Mutating an antibody Fv against a Promicromonospora helix-turn-helix protein

Target, a helix-turn-helix protein from Promicromonospora, or possibly one domain of it: MSDGQLRRMTGSEVWCAREALGLERSDLGRLLGNRAEIVRDWERGKLNVPFRVREQMDELEAITAKEVERLTADLRQMPQPVVVVYSDKEPQPPAVARFGVRWWRTVAARAAGNVPGTRIGTTSEIDSIGHES

Starting Fv: VH: QVQLQESGAEVMKPGASVKISCKATGYSLTIYIIEWVKQRPGHGLEWIGEILPSDGETYYNEKFKGKATFTADTSSNTAYMQLSSLTSEDSAVYYCARGRSFIDYWGQGTTLTVSS VL: DIELTQSPATLSVTPGDSVSLSCRASQSVLTLLHWYQQKSHESPRLLIKYDNKLESGIPSRFSGSGSGTDFTLSINSVETEDFGMYFCQQTLVPPFTFGGGTKLEIK

Here is the predicted structure of the unmutated complex.
Amino acid sequence: MSDGQLRRMTGSEVWCAREALGLERSDLGRLLGNRAEIVRDWERGKLNVPFRVREQMDELEAITAKEVERLTADLRQMPQPVVVVYSDKEPQPPAVARFGVRWWRTVAARAAGNVPGTRIGTTSEIDSIGHES
Amino acid sequence: QVQLQESGAEVMKPGASVKISCKATGYSLTIYIIEWVKQRPGHGLEWIGEILPSDGETYYNEKFKGKATFTADTSSNTAYMQLSSLTSEDSAVYYCARGRSFIDYWGQGTTLTVSS
Amino acid sequence: DIELTQSPATLSVTPGDSVSLSCRASQSVLTLLHWYQQKSHESPRLLIKYDNKLESGIPSRFSGSGSGTDFTLSINSVETEDFGMYFCQQTLVPPFTFGGGTKLEIK
């Protein structure tokens, strides 16, 4: 742990971290128990970012990194690696429903970057590939 | 080495106010949050709220808003909680505690008895 | 408010037994769930932070597991000094609530 100094995140730090995770403001709000308007006000500097948000964001980063590692390992075991992604309007696995479809696309993109040849697509897109290739 | 020393036990009448102190030694008060927690005899722990002593920002559990007021004096390395308009339901042990997310050090507790 | 429900309320065991204490959250708290021990007439003491990370100085017979809404504190081979109250706390969403506690007592 660095010097032990207690420092809030800036609104820009929250904004950058949220976008890097692929979380909409409403997703981050829901995950941290705040409305999307409160997250917006943090990011725009209208409200101070609560001190605890830094550790909450760090934990979200750790959860995301762990999911990327798990997905990367799964893809490496597949002869033809494929990741399914989702729209808001179709059934989603529990983790995707919890964190959001944009977050999952972020996870998918990071994991695919680790495994050359990985295809990413919706269920219908992947079914089409399997039928024609 | 790190220690949070609370002020001593208090016996108060209904309607009065009391101020509990929490003196930190072994570290600077400004580098952690101070949490305040209530425990009634035989009950669990109840989060009252917290203060960030470096800038004085406070957060209160809605249940204790208007009941509890937090302050801190960084020059004396001491945090304070004032409880106002005391009732018998305020009889409890009150802890100050140190944390950033989890609590790593607790004061010894201040027993408050409110009786007529 | 996030409710944390601890079960059982009381657990009577003989030293040497292995036990598990449950903490269930009314909604996901990610991994921001911490465990404390409180012995009679003492202040609470941190055991486990962030779900499963053992605090420095705590015996390795203590461990935490779970995620989201269901969390477990495990004690492998209970010792006489382990009897007392155990509380979980979530620190994701204010108010940062505690569970009602589990009393671990000698059978």
């Amino acid at each position: 742990m660095s010097d032990g100094q207690l420092r809030r995140m800036t609104g820009s730090e929250v904004w950058c971290a949220r976008e890097a995770l692929g979380l909409e403001r409403s997703d981050l709000g829901r995950l941290l128990g705040n409305r999307a308007e409160i997250v917006r006000d943090w990011e725009r500097g209208k409200l101070n970012v609560p001190f605890r948000v830094r550790e909450q964001m760090d934990e979200l980063e750790a959860i995301t990194a762990k999911e990327v590692e798990r997905l990367t390992a799964d893809l490496r075991q597949m002869p033809q690696p494929v990741v399914v992604v989702y729209s808001d309007k179709e059934p989603q696995p529990p983790a995707v429903a919890r964190f959001g479809v944009r977050w999952w696309r972020t996870v998918a993109a990071r994991a695919a970057g680790n495994v050359p040849g990985t295809r990413i697509g919706t269920t219908s897109e992947i079914d089409s590939i399997g039928h024609e290739s | 080495q790190v220690q949070l020393q609370e002020s001593g036990a208090e016996v108060m009448k209904p309607g009065a106010s009391v101020k509990i102190s929490c003196k930190a030694t072994g570290y600077s008060l400004t580098i952690y949050i101070i949490e305040w927690v209530k425990q009634r005899p035989g009950h669990g722990l109840e989060w009252i709220g917290e203060i960030l002593p470096s800038d004085g920002e406070t957060y209160y559990n809605e249940k204790f808003k208007g009941k509890a007021t937090f302050t801190a004096d960084t020059s004396s390395n001491t945090a304070y909680m004032q409880l106002s308009s005391l009732t018998s339901e305020d009889s409890a042990v009150y802890y100050c505690a140190r944390g950033r997310s989890f609590i790593d050090y607790w004061g010894q507790g201040t027993t408050l008895t409110v009786s007529s | 408010d996030i409710e944390l429900t601890q079960s059982p309320a009381t657990l009577s065991v003989t030293p040497g037994d292995s036990v598990s204490l449950s903490c269930r959250a009314s909604q996901s708290v990610l991994t921001l769930l911490h465990w404390y021990q409180q012995k009679s007439h003492e202040s609470p003491r941190l055991l486990i932070k962030y779900d499963n990370k053992l605090e420095s100085g705590i015996p390795s017979r203590f461990s935490g597991s779970g995620s989201g809404t269901d969390f477990t504190l495990s004690i492998n081979s209970v010792e006489t000094e382990d009897f007392g109250m155990y509380f979980c706390q979530q620190t994701l969403v204010p108010p940062f609530t505690f569970g009602g506690g589990t009393k671990l007592e000698i059978k």

H: and L: mark the binder's heavy and light chains, each numbered sequentially; unprefixed residues are the target's. All structures and binding outcomes here are computed, and none comes from an assay.

The site has basic, acidic and hydrophobic parts. The heavy chain offers H:Glu35 and H:Glu50 to Arg52, H:Asp55 and H:Glu57 to Arg8, and packs against Leu6 and Phe51. The light chain hydrogen-bonds to helical Glu55, Gln56 and Glu59 and covers Leu60, Ile63 and Phe99. The starting Fv is the first incumbent, the best design so far, on which each trial builds.

Trial 1 pairs H:Tyr32Asp with H:Glu50His. The CDR-H1 tyrosine grazes Leu6, and the CDR-H2 glutamate forms a salt bridge with Arg52. With both on the binder, predicted binding is about flat, and the incumbent stays. The pose shifts: H:Asp32 bridges to Arg52 while H:His50 makes no lasting contact, so one acidic partner may simply replace another.

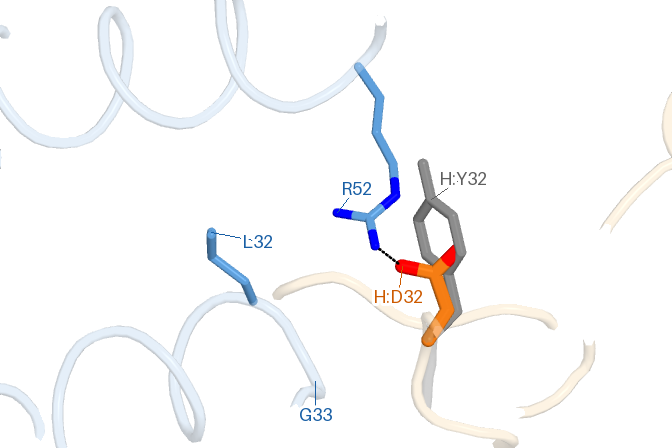
H:Tyr32Asp near target Leu32, Gly33 and Arg52, with the old binder laid onto the new pose, the old side chain gray, the new orange and the target blue. Here and below, any dashes link polar atoms that lie close in one sampled model; some don't hold up in repeat predictions, and the text doesn't count them.

Trial 2 combines H:Ile31Ser and L:Thr31Gln. The isoleucine brushes Gly4, Gln5 and Leu6; the CDR-L1 threonine hydrogen-bonds to Glu59. The pair may render the binder less potent, by prediction, and is dropped. No reliable pose emerges. Glutamine could be too long for the threonine's bond, but neither mutation is isolated.

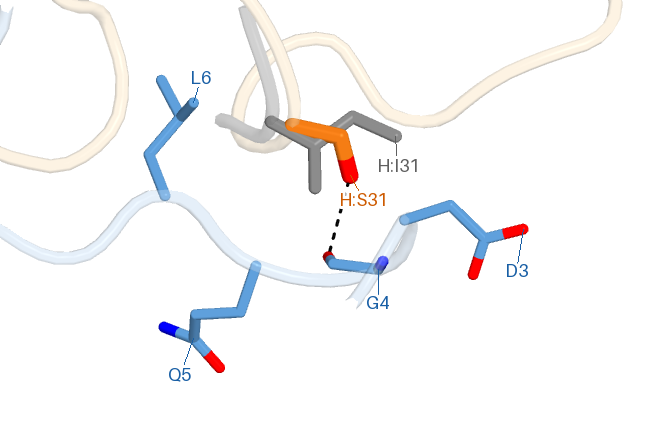
H:Ile31Ser beside target Asp3, Gly4, Gln5 and Leu6.

Trial 3 is H:Glu57Thr, at a CDR-H2 salt bridge to Arg8. Were the binder to take it on, the expected result would be a loss of binding, so the glutamate stays. The docking becomes uncertain, suggesting that in this background a short, neutral side chain cannot replace the charge pair.

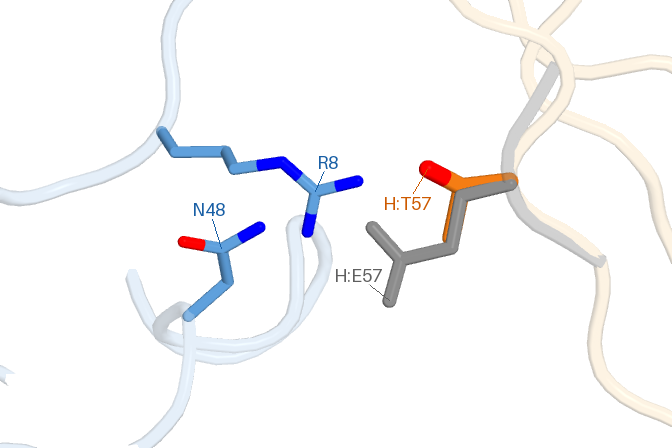
H:Glu57Thr near target Arg8 and Asn48, with the variant laid onto the earlier pose.

Trial 4 is H:Tyr59Trp, where the tyrosine hydrogen-bonds to Arg8. If we introduce it, we see looser predicted binding and keep the incumbent. The variant cannot be placed with confidence. Tryptophan lacks the hydroxyl and adds bulk, either of which could matter.

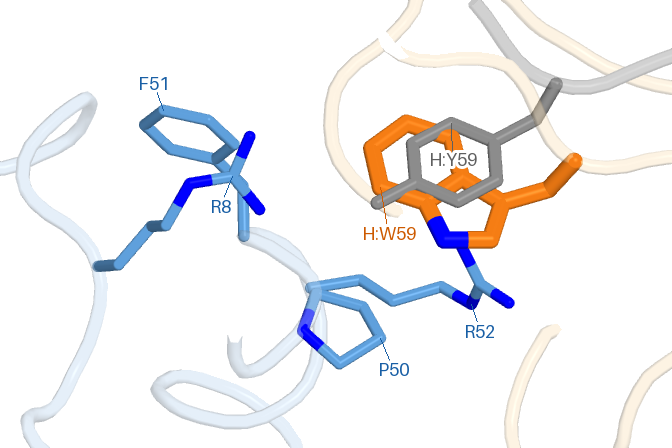
H:Tyr59Trp among target Arg8, Pro50, Phe51 and Arg52.

Trial 5 is L:Ser28Asp, at a CDR-L1 serine that only skims Arg98. On the binder, it sends predicted binding far up, and the variant becomes the incumbent. The aspartate forms a salt bridge with Arg98, probably turning a passing contact into an anchor beside the hydrophobic patch.

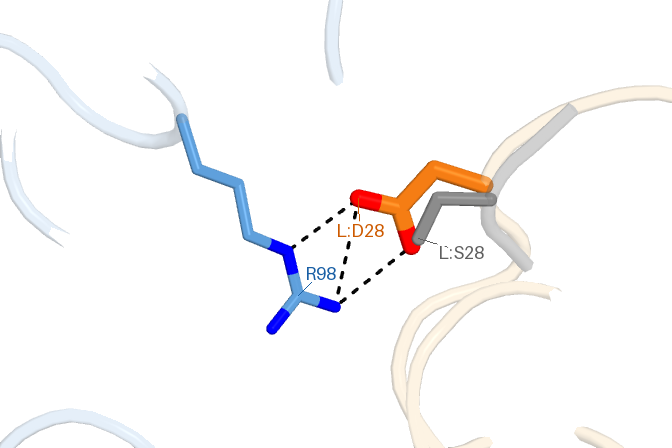
L:Ser28Asp beside target Arg98.

Trial 6 is L:Leu92Tyr. This CDR-L3 leucine rests against Gln56 and makes a backbone hydrogen bond with it. The mutation is predicted to render the binder far less potent and is discarded. No dependable pose remains; a large, rigid ring may hold the backbone away from the helix.

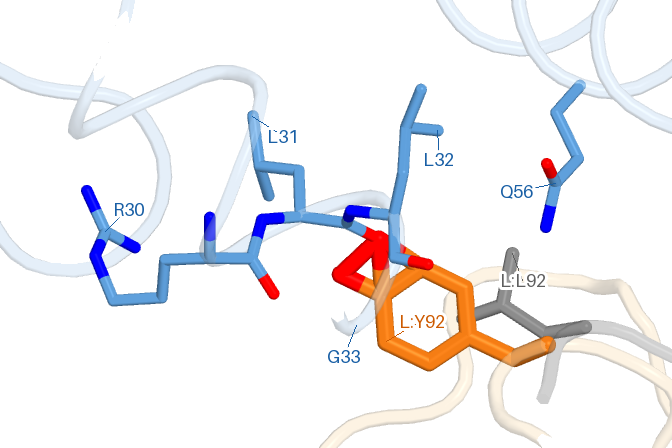
L:Leu92Tyr near target Leu31, Leu32, Gly33 and Gln56.

Trial 7 brings H:Thr30Gly, H:Leu52Met and L:Leu30Phe. The threonine grazes Leu6, H:Leu52 now lies against Phe51, and L:Leu30 fits against Leu60, Ile63 and Phe99. Were the binder to take on all three, the modelled result would be a large loss of binding, so none is kept. The pose is unresolved. Phenylalanine could crowd the hydrophobic patch, though the blame cannot be assigned.

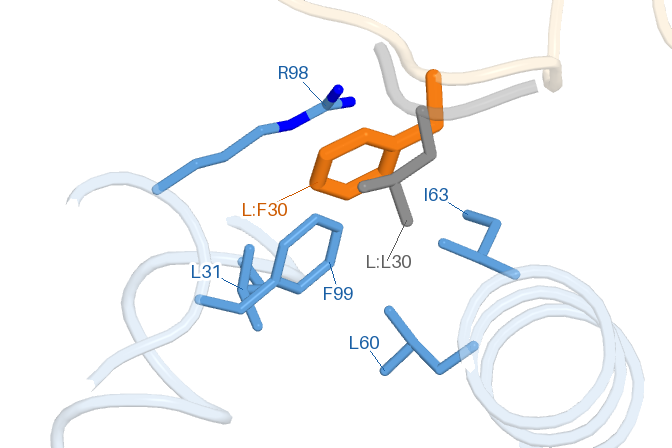
L:Leu30Phe among target Leu31, Leu60, Ile63 and Phe99.

Trial 8 joins H:Ser101Asp and L:Val93Ile. The CDR-H3 serine now makes a backbone hydrogen bond with Glu55, and the CDR-L3 valine touches Gly33. If we introduce both, we see far looser predicted binding, and the incumbent holds. There is no trustworthy pose, but repulsion between the new aspartate and Glu55 is a plausible cause.

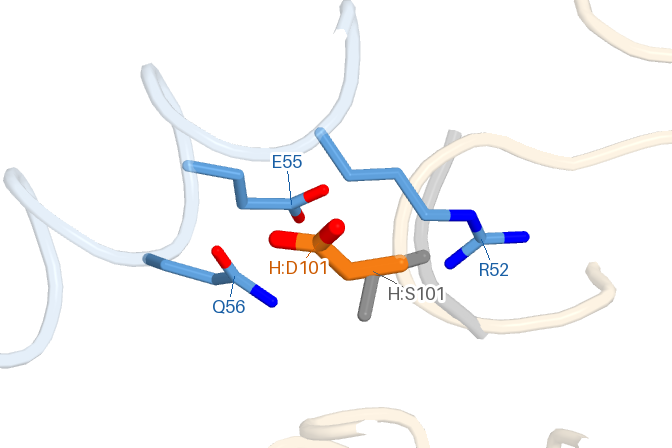
H:Ser101Asp near target Arg52, Glu55 and Gln56, with the variant laid onto the earlier pose.

Trial 9 combines H:Ile31Val, H:Glu57Asp and H:Arg100Phe. The old residues respectively pack on Gly4 and Gln5, bridge to Arg8, and lean on Leu6. With these on the binder, predicted binding is down, and they are dropped. H:Asp57 keeps the salt bridge and H:Phe100 still meets Leu6, but H:Val31 only brushes Gly4 and Leu6, and H:Ser101 loses its bond to Glu55. These losses may add up, as may removing a positive charge near Glu55.

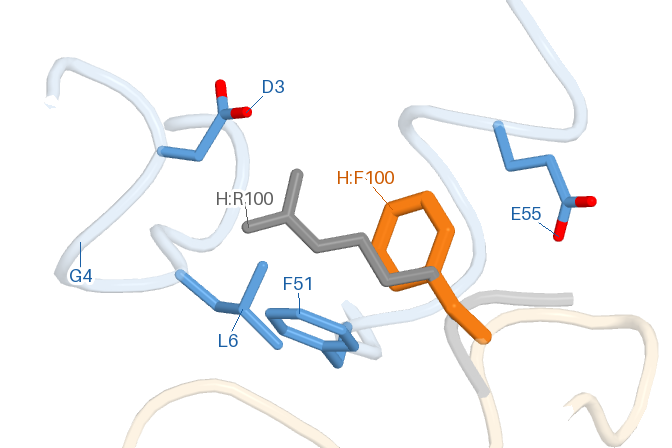
H:Arg100Phe near target Gly4, Leu6, Phe51 and Glu55.

Trial 10 brings H:Leu52Pro, L:Leu30Thr and L:Tyr50Ser. The leucines contact Phe51 and the hydrophobic patch respectively, while the CDR-L2 tyrosine hydrogen-bonds to Glu55 and lies against Glu59. The set is expected to render the binder far less potent and is discarded. No pose is convincing. Smaller light-chain residues could leave gaps and proline could distort CDR-H2, but the effects are inseparable.

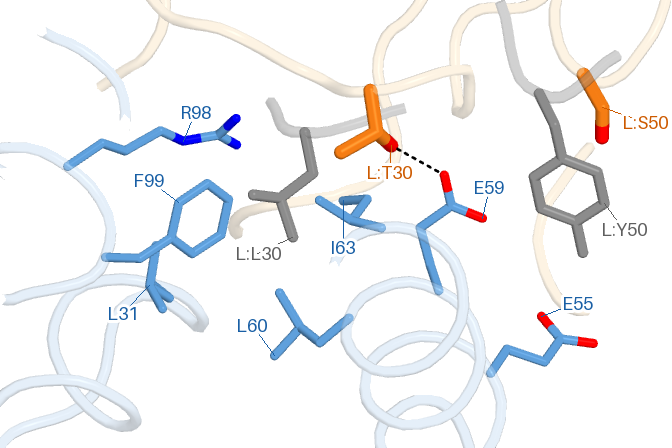
L:Leu30Thr and L:Tyr50Ser near target Glu55, Glu59, Leu60, Ile63 and Phe99.

Trial 11 is H:Ile31Leu, at the contact with Gly4 and Gln5. Were the binder to take it on, the predicted result would be essentially no change in binding, so isoleucine stays. Leucine merely skims Gly4 and Leu6, suggesting that close packing here contributes little.

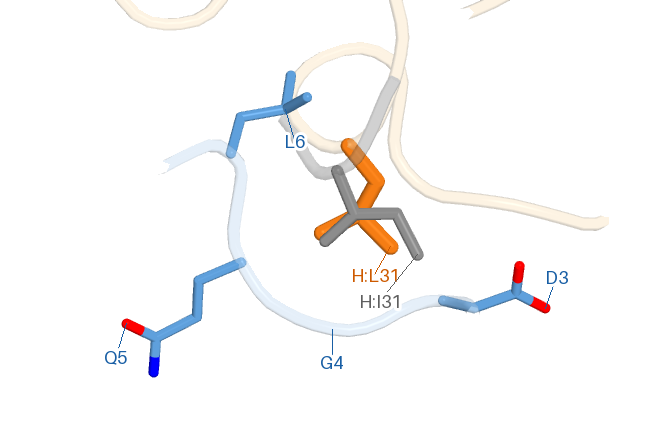
H:Ile31Leu beside target Asp3, Gly4, Gln5 and Leu6.

Trial 12 pairs H:Leu52Tyr with L:Val93Ile, at contacts with Phe51 and Gly33 respectively. If we introduce them, we see tighter predicted binding and a new incumbent. H:Tyr52 keeps the Phe51 contact and L:Ile93 reaches Leu32 as well as Gly33, while H:Ile31 leaves Gln5 and H:Ile33 leaves Phe51. Either mutation could supply better packing. The tolerated isoleucine also points toward H:Ser101Asp as the trouble in trial 8.

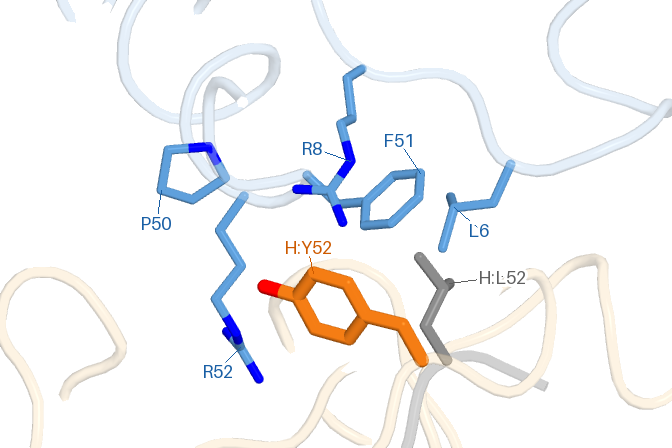
H:Leu52Tyr near target Leu6, Arg8, Phe51 and Arg52.

Trial 13 is H:Thr30Val, where threonine lightly touches Gln5 and Leu6. On the binder, it leaves predicted binding about flat and is not adopted. The similarly shaped valine just grazes Leu6, so the hydroxyl seems dispensable at this edge.

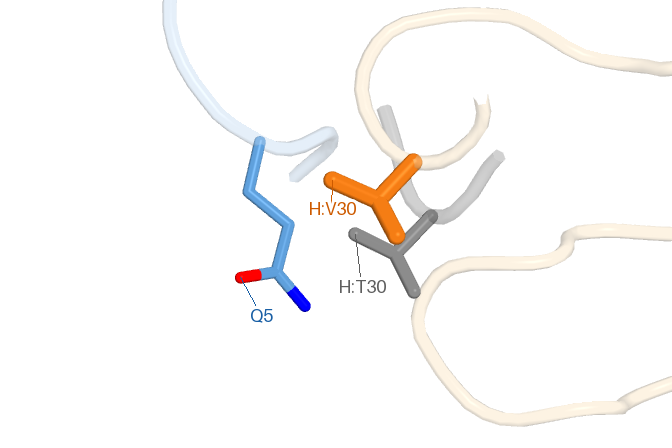
H:Thr30Val beside target Gln5.

Trial 14 combines H:Tyr52Ala, H:Glu57Thr and L:Pro94Leu. The tyrosine contacts Phe51, the glutamate bridges to Arg8, and the CDR-L3 proline has no stable contact. Together they may render the binder more potent, by prediction, and the variant becomes the incumbent. H:Ala52 still meets Phe51, H:Thr57 hydrogen-bonds to Arg8, and L:Leu94 packs against Arg52, which loses its H:Ile33 contact and H:Glu35 salt bridge. H:Glu57Thr alone was unfavorable in trial 3, so its effect may depend on its neighbors, or the other mutations may outweigh its cost.

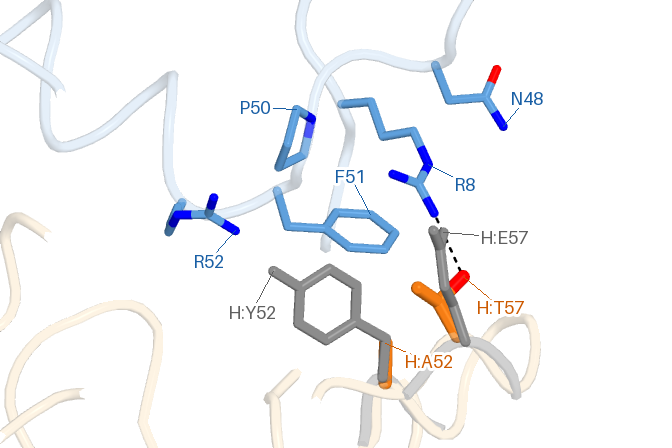
H:Tyr52Ala and H:Glu57Thr near target Arg8, Pro50, Phe51 and Arg52.

Trial 15 is H:Arg100His, at the CDR-H3 contact with Leu6. Were the binder to take it on, the computed result would be a loss of binding, so arginine stays. Histidine keeps Leu6 and both packs against and hydrogen-bonds to Glu55, yet H:Ser101 no longer packs there. As with phenylalanine in trial 9, a largely neutral ring may suit this acidic neighborhood less well and disturb the adjacent serine.

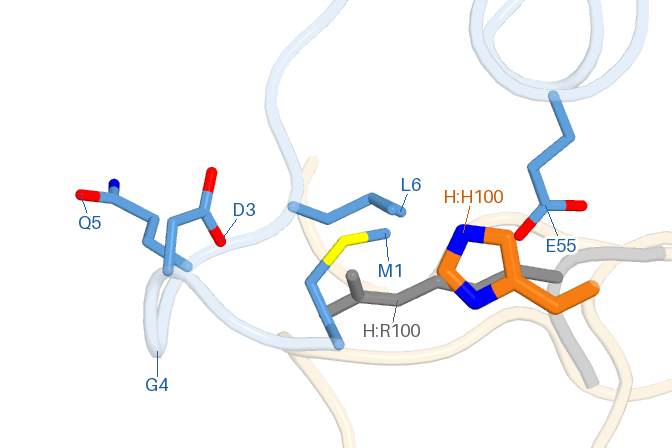
H:Arg100His near target Asp3, Gly4, Leu6 and Glu55.

Trial 16 combines H:Tyr59Phe, L:Leu94Phe and L:Phe96His. The tyrosine now only brushes Pro50 and Arg52, while both CDR-L3 residues pack against Arg52. If we introduce all three, we see looser predicted binding and retain the incumbent. L:Phe94 still meets Arg52, but H:Phe59 and L:His96 make no persistent contact. Thinner packing around Arg52 is a possible cause, though no mutation is isolated.

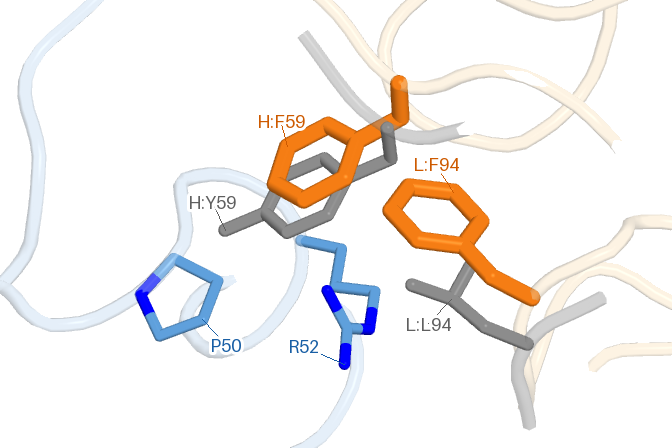
L:Leu94Phe and H:Tyr59Phe near target Pro50 and Arg52.

The best design overall is that of trial 14, with a confidently modelled interface and far better predicted binding than the start. It carries H:Leu52Ala (by way of tyrosine), H:Glu57Thr, L:Ser28Asp, L:Val93Ile and L:Pro94Leu.

Its sequence: VH: QVQLQESGAEVMKPGASVKISCKATGYSLTIYIIEWVKQRPGHGLEWIGEIAPSDGTTYYNEKFKGKATFTADTSSNTAYMQLSSLTSEDSAVYYCARGRSFIDYWGQGTTLTVSS VL: DIELTQSPATLSVTPGDSVSLSCRASQDVLTLLHWYQQKSHESPRLLIKYDNKLESGIPSRFSGSGSGTDFTLSINSVETEDFGMYFCQQTLILPFTFGGGTKLEIK

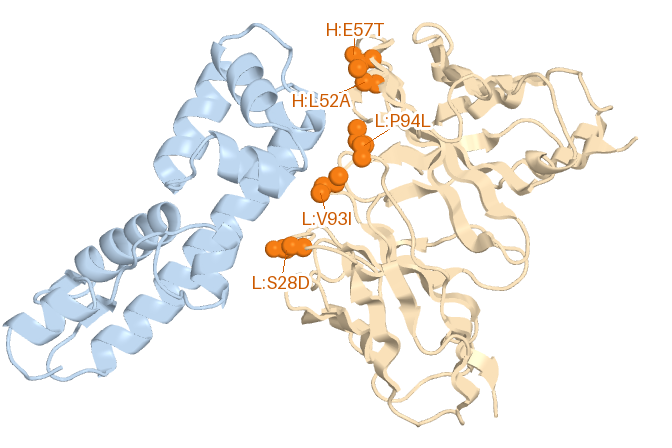
The whole final complex, with the target pale blue, the binder pale orange and side chains that differ from the start as orange spheres.

The predictions favor acids facing the target's loop arginine and its helical Arg98: H:Asp55 at Arg8, supported by H:Thr57, and L:Asp28 at Arg98, the only gain traced to a single mutation. For the acidic helix face they favor hydrogen-bond donors and positive charge, with L:Tyr50 at Glu55, L:Thr31 and L:Lys53 at Glu59, and H:Arg100 nearby on Leu6.

The favored packing uses L:Leu30 on Leu60, Ile63 and Phe99, L:Leu92 on Gln56, L:Ile93 on Leu32 and Gly33, and L:Leu94 and L:Phe96 on Arg52. Phe51 accepts partners from alanine to tyrosine at H:52, and conservative swaps at H:30 and H:31 change little. The predictions argue against tyrosine at L:92, tryptophan at H:59 and rings at H:100. On the weaker evidence of combined mutations, they also discourage an acid at H:101 and resizing L:Leu30 or L:Tyr50.